Engineer: The target is the control of competence regulator ComK, YlbF/YmcA, from Bacteroidales.

Target sequence: MHRKNILLELSKQAVDIEKKKLFLQEIKDVNMEPERLDKKIISYYDDVDKMTTSIKDFSLELNSTIKVLFDISLLLIKEKEAQFKLEK

Starting minibinder: SKEEAKELIEAIKSELEQLVEEQEKVASLLEERKEADGKDKIEISLEIGEAQENIVDIGKSVSKNLELLEDN

Co-folded model of the target and the binder:
Amino acid sequence: MHRKNILLELSKQAVDIEKKKLFLQEIKDVNMEPERLDKKIISYYDDVDKMTTSIKDFSLELNSTIKVLFDISLLLIKEKEAQFKLEK
Amino acid sequence: SKEEAKELIEAIKSELEQLVEEQEKVASLLEERKEADGKDKIEISLEIGEAQENIVDIGKSVSKNLELLEDN
Repeated sequence: MHRKNILLELSKQAVDIEKKKLFLQEIKDVNMEPERLDKKIISYYDDVDKMTTSIKDFSLELNSTIKVLFDISLLLIKEKEAQFKLEK
Repeated sequence: SKEEAKELIEAIKSELEQLVEEQEKVASLLEERKEADGKDKIEISLEIGEAQENIVDIGKSVSKNLELLEDN
């Protein structure tokens, strides 16, 4: 996997994170208003359940991207350090 | 130069350690969320989102430093 693909994937993931945070912040703001109707609160909890699942799935996707970055990083570091040991 | 490469290696190693810390924070928050009710779940999910933003930012920095290291 190329480093350019990792940056592109991270940038797409950053947009997704921002959208999820804005949605959750809106729901938090509604839930902090004591005069809201129970029906509206129930609808938002259904949306939170869907978002909760999405956040877990996104975490797995992000971890997969970061694992590739870890593997590439450790390999390149190992190669460079070996080169330094062979130099006079 | 060899000294520039060594500095990049140390920066990348430090950033990888920060990534592990943030990933552990996300894992801990995901476990905490399982026990939370709807209101607390929202707040914990926001904390997860903040940690994930940090992971992305650090990951971008690692990727840029890898490009520089490869060029040295």

Analyst: All structures and effects on binding here are a prediction model's presumably reasonable guesses, not measurements.

Engineer: What does L46S do in the binder's second helix?

Analyst: It is predicted to leave binding about the same, so the starting design remains the reference. The leucine rests against target K21 and L24, whereas serine hydrogen-bonds to target K28. Binder S45 takes up the contact with L24, which may help offset the lost leucine.

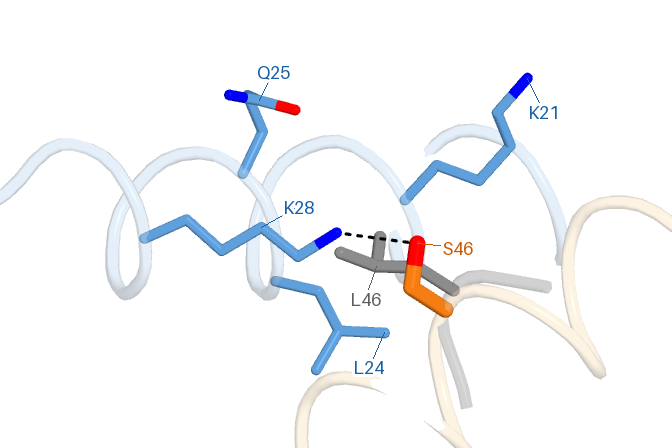
L46S is shown with the old side chain in gray, the new one in orange, and target K21, L24, Q25 and K28 in blue. Here and below, any dashes link polar atoms that lie close in one sampled model; some don't hold up in repeat predictions, and the text doesn't count them.

Engineer: How about K2F+I12L+Q52H+V56I, across both helices?

Analyst: That candidate is far less likely to bind, and it is dropped. In the reference, binder K2 meets target F84 and E87, binder I12 meets I77, and binder Q52 and V56 cover the target's L10, I17, F58 and L62. The candidate cannot be placed reliably, so there are no new contacts to compare, and no single change can be blamed.

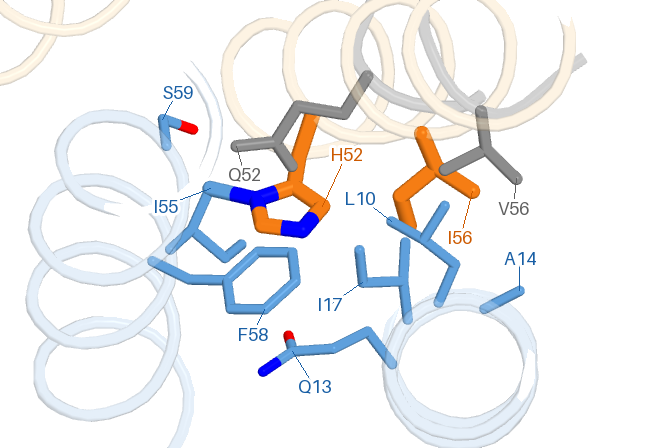
Q52H and V56I appear with target residues including L10, I17 and F58.

Engineer: And E53Y+V56L+K60M+E67W, all in the second helix?

Analyst: Together they are expected to make little difference, so the reference stays. Leucine at 56 reaches further, adding target Q13, A14 and I17, and tryptophan at 67 lies against target R3 and K4. However, tyrosine at 53 gives up a salt bridge to target K21, and methionine at 60 loses target S11. The gains and losses may cancel.

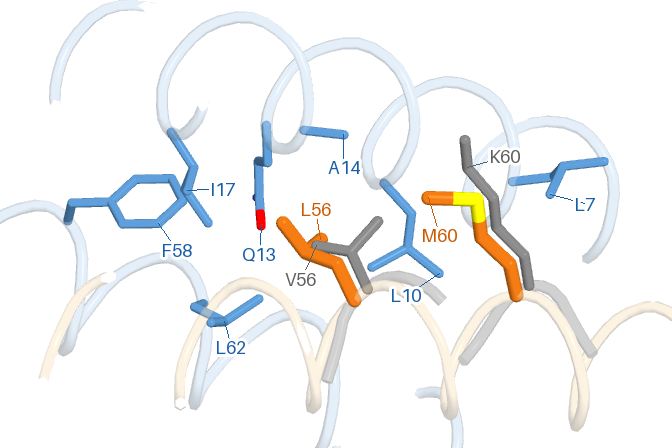
V56L and K60M are drawn with target residues including L7, L10, A14 and L62.

Engineer: What happens with E70I, near the binder's C-terminus?

Analyst: Predicted binding holds level, and the change is not kept. The glutamate's salt bridge with target R3 gives way to nonpolar contact with R3 and L76, while binder L69 loses its own contact with L76. Either chemistry seems acceptable here.

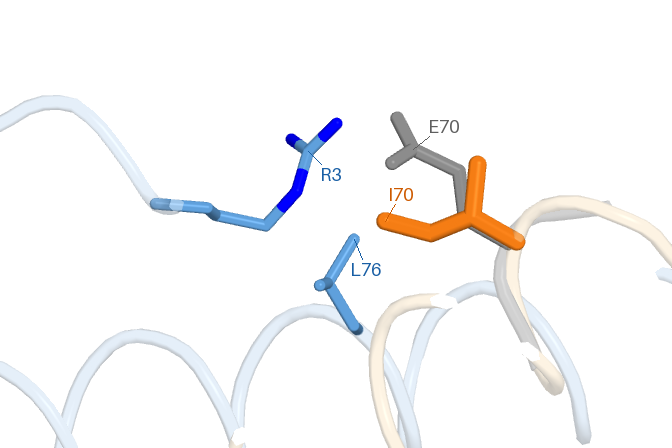
E70I is shown beside target R3 and L76.

Engineer: What about E67Q, a turn earlier?

Analyst: It is expected neither to help nor to hurt, so the reference stands. Both glutamate and glutamine only graze target R3, which suggests that the charge at this position contributes little.

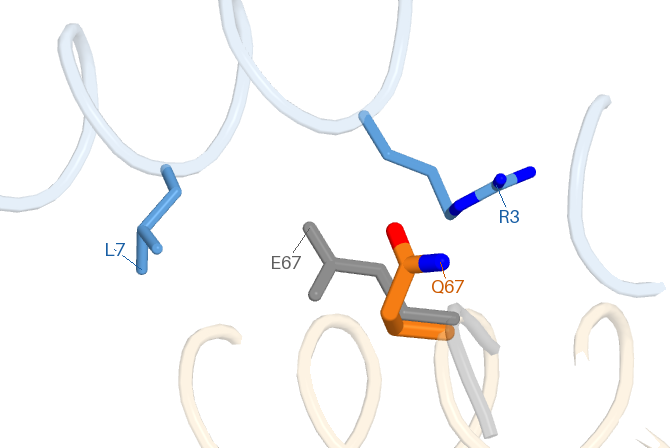
E67Q appears with target R3 and L7.

Engineer: How does I55N fare, midway along the second helix?

Analyst: It is predicted to impair binding, so isoleucine stays. The binder's I55 sits against target L62 and I66, while asparagine keeps only I66. Binder Q52 also loses target I17 and F58. A polar amide is probably a poor match for this hydrophobic patch, whose side chains offer it no hydrogen bonds.

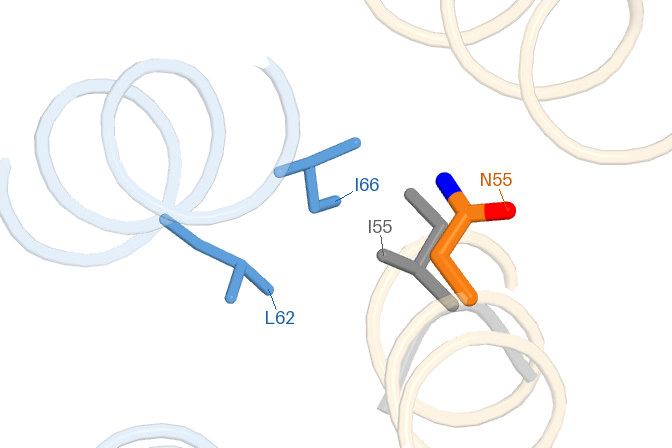
I55N is drawn next to target L62 and I66.

Engineer: What comes of Q52M+E53N+G59F+K60Y in the same helix?

Analyst: This set is expected to hurt and is left behind. Phenylalanine at 59 reaches target L10, T65 and L69, where glycine offers almost nothing. But methionine at 52 loses target F58 and L62, asparagine at 53 loses the salt bridge to target K21, and tyrosine at 60 meets target A14 instead of L7, L10 and S11. The added bulk may shift the helix, though the individual effects cannot be separated.

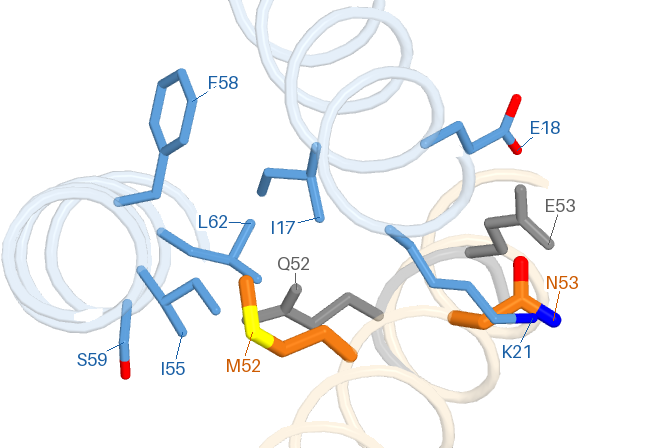
Q52M and E53N are shown with target residues including I17, K21, F58 and L62.

Engineer: And K60F by itself?

Analyst: By the model, it is about as likely to bind as the reference, which keeps its lysine. Phenylalanine touches the same target residues, L7, L10 and S11. The lysine's long hydrocarbon stem may already supply much of what the ring offers.

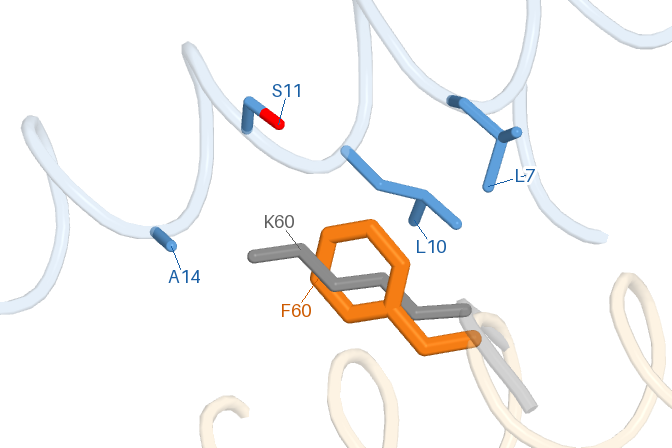
K60F appears beside target L7, L10, S11 and A14.

Engineer: What does L19I do in the first helix?

Analyst: It is predicted to improve binding, and this candidate becomes the reference. Leucine touches target I66 and F70, while isoleucine here touches only I66. Elsewhere, binder S45 gains target L24, and binder Q52 hydrogen-bonds to the backbone of target I55. The different branching may let the helices settle differently, but the local contacts do not explain the gain.

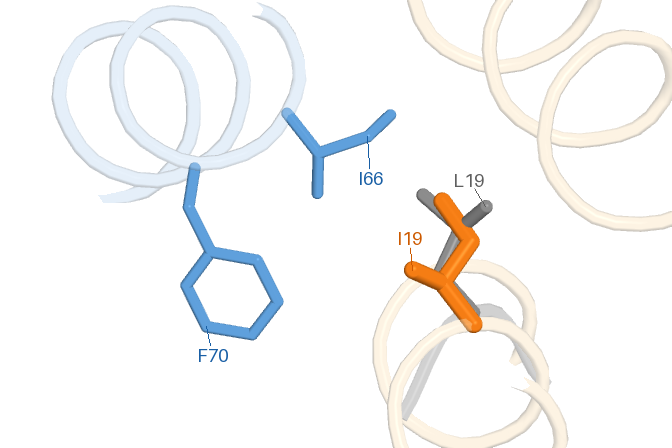
L19I is drawn with target I66 and F70.

Engineer: On that reference, how does I12F+Q23Y+I55T+V62K do?

Analyst: It is expected to hurt badly and is discarded. In the reference, binder Q23 hydrogen-bonds to target N63, and binder I12, I55 and V62 cover the target's hydrophobic I77, L62, I66 and L69. The model finds no trustworthy arrangement for the candidate. Crowding by the rings or polar groups facing nonpolar surface could be responsible, but no change is isolated.

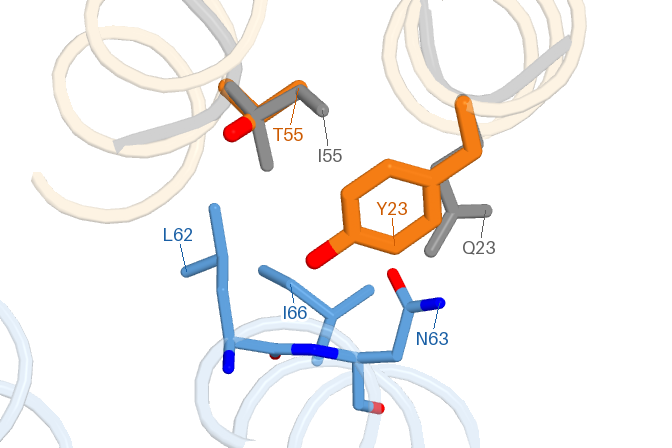
Q23Y and I55T are laid onto the earlier design's pose, beside target L62, N63 and I66.

Engineer: What about K13I, in the first helix?

Analyst: The model makes it less likely to bind, so lysine stays. Binder K13 both lies along target I77 and forms a salt bridge with target E81. Isoleucine has no charge and hardly reaches I77, so the position appears to benefit from lysine's length and positive tip.

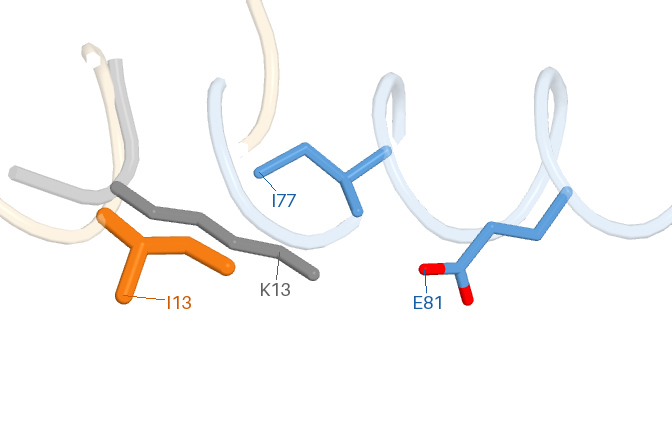
K13I is shown with target I77 and E81.

Engineer: And G49L, in the second helix?

Analyst: This change is expected to help, and it joins L19I in the reference. Glycine only brushes target I17 and K21, whereas leucine nestles among target I17, K20, K21 and I55. Binder E50 also gains a salt bridge to K21, although binder I42 and S45 lose some contact. Leucine probably fills a gap lined by isoleucines and lysine stems, and it generally favors a helix more than glycine does.

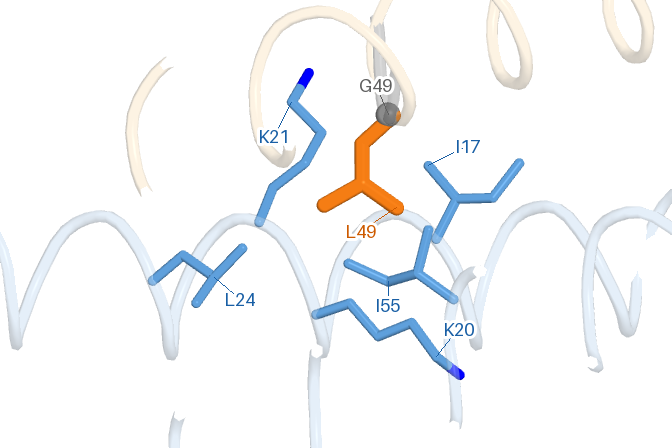
G49L appears among target I17, K20, K21, L24 and I55.

Engineer: How does R33Q+Q52S+K60F+L66D compare?

Analyst: The combination is predicted to improve binding, and all four changes enter the reference. In the first helix, glutamine at 33 still touches target T52 but loses arginine's hydrogen bond to its backbone. In the second, serine at 52 keeps target I17 and gives up F58 and L62, while phenylalanine at 60 retains target L7, L10 and S11. Aspartate at 66 leaves target R3, stays against S73 and L76, and adds a hydrogen bond to S73. That bond may contribute, but the credit belongs to the set, especially as K60F alone is neutral in the starting design.

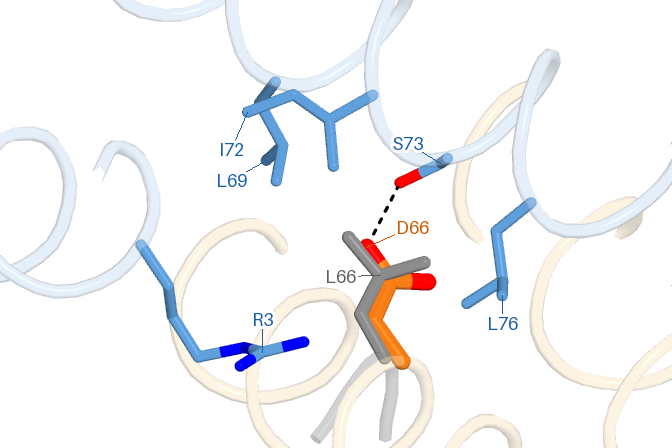
L66D is drawn with target R3, L69, I72, S73 and L76.

Engineer: What is the effect of L16R, in the first helix?

Analyst: No real shift in binding is predicted, and leucine is retained. It touches target F70 and L74, while arginine keeps only F70, and binder V20 loses its contact with that ring. Arginine's long stem may be an adequate substitute.

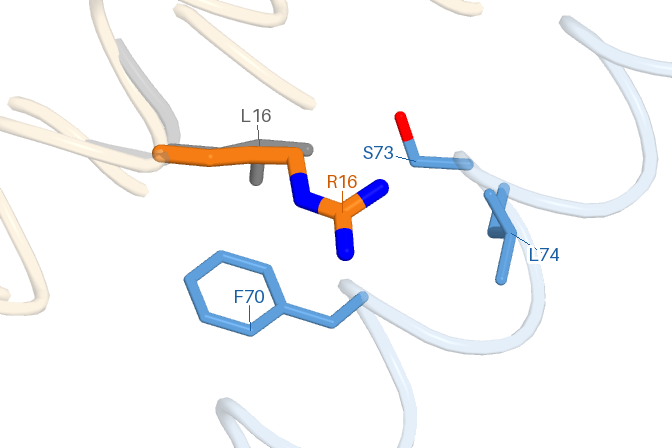
L16R is shown near target F70, S73 and L74.

Engineer: Back at position 49, what does L49E do?

Analyst: It is expected to hurt, so the reference keeps leucine. Glutamate stays against target K20 and K21 and forms a salt bridge with K20, but it loses target I17 and I55. Since leucine outranks both glycine and glutamate, covering those isoleucines seems to matter more than pairing with a nearby charge.

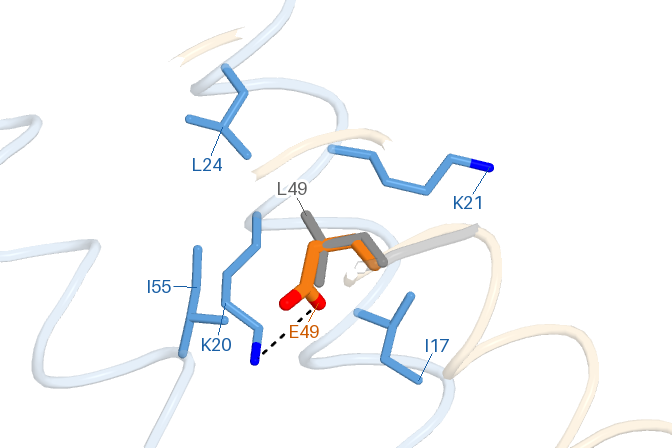
L49E appears with target I17, K20, K21, L24 and I55.

Engineer: And K2R, at the binder's N-terminal end?

Analyst: Binding is predicted to be essentially unchanged, and the reference stays. Both side chains lean on target F84, consistent with one long, positive residue standing in for another.

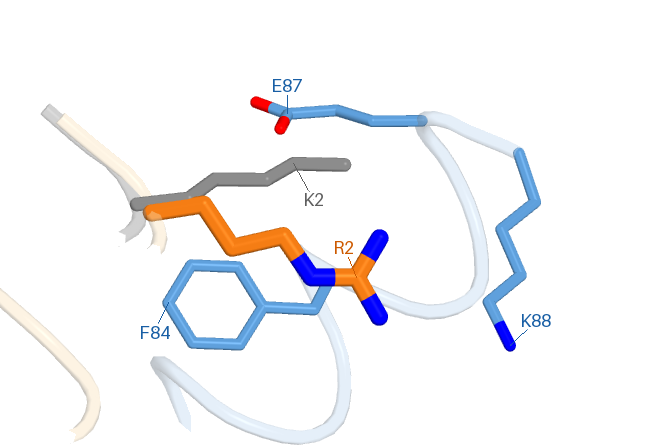
K2R is drawn beside target F84, E87 and K88.

Engineer: Which design comes out best overall?

Analyst: The one carrying L19I+R33Q+G49L+Q52S+K60F+L66D. By the model, it is far more likely to bind than the starting design, and its interface is predicted with confidence.

Final sequence: SKEEAKELIEAIKSELEQIVEEQEKVASLLEEQKEADGKDKIEISLEILEASENIVDIGFSVSKNDELLEDN

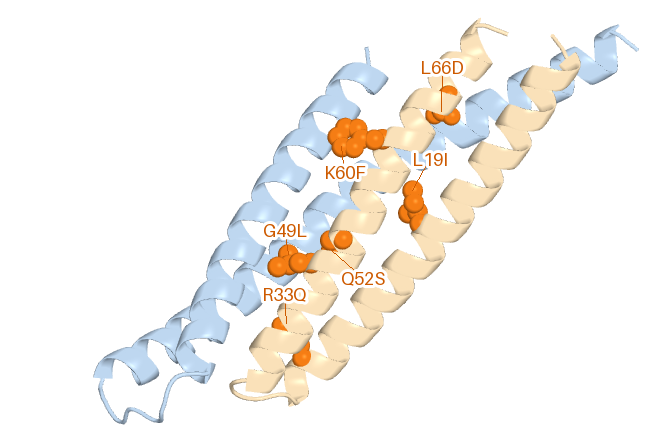
The whole final complex shows the target in pale blue and the binder in pale orange, with side chains that differ from the start as orange spheres.

Engineer: So what does this target want from a binder?

Analyst: The predictions favor two helices laying a long, mostly nonpolar face on the target's helices. In the first, binder I9 and I12 cover target I77, and binder L16, I19 and V20 gather around target F70, with isoleucine preferred to leucine at 19. In the second, leucine at 49 reaches target I17 and I55, isoleucine at 55 covers target L62 and I66, and binder V56, F60 and V62 extend the face over target L7, L10 and L69.

Among polar contacts, the clearest predicted preference is for a long, positive side chain at 13, reaching target E81. Binder Q23 pairs with target N63, and binder E50 and E53 with target K21. Binder Q33, S52, F60 and D66 are supported only as a group, while positions 2, 16, 46, 67 and 70 tolerate their single substitutions.

The predictions argue against glycine or glutamate at 49, asparagine at 55 and isoleucine at 13. They also suggest caution with sets of changes that put bulky rings at 12, 23, 52 or 59, though the harm cannot be assigned to any one of those positions.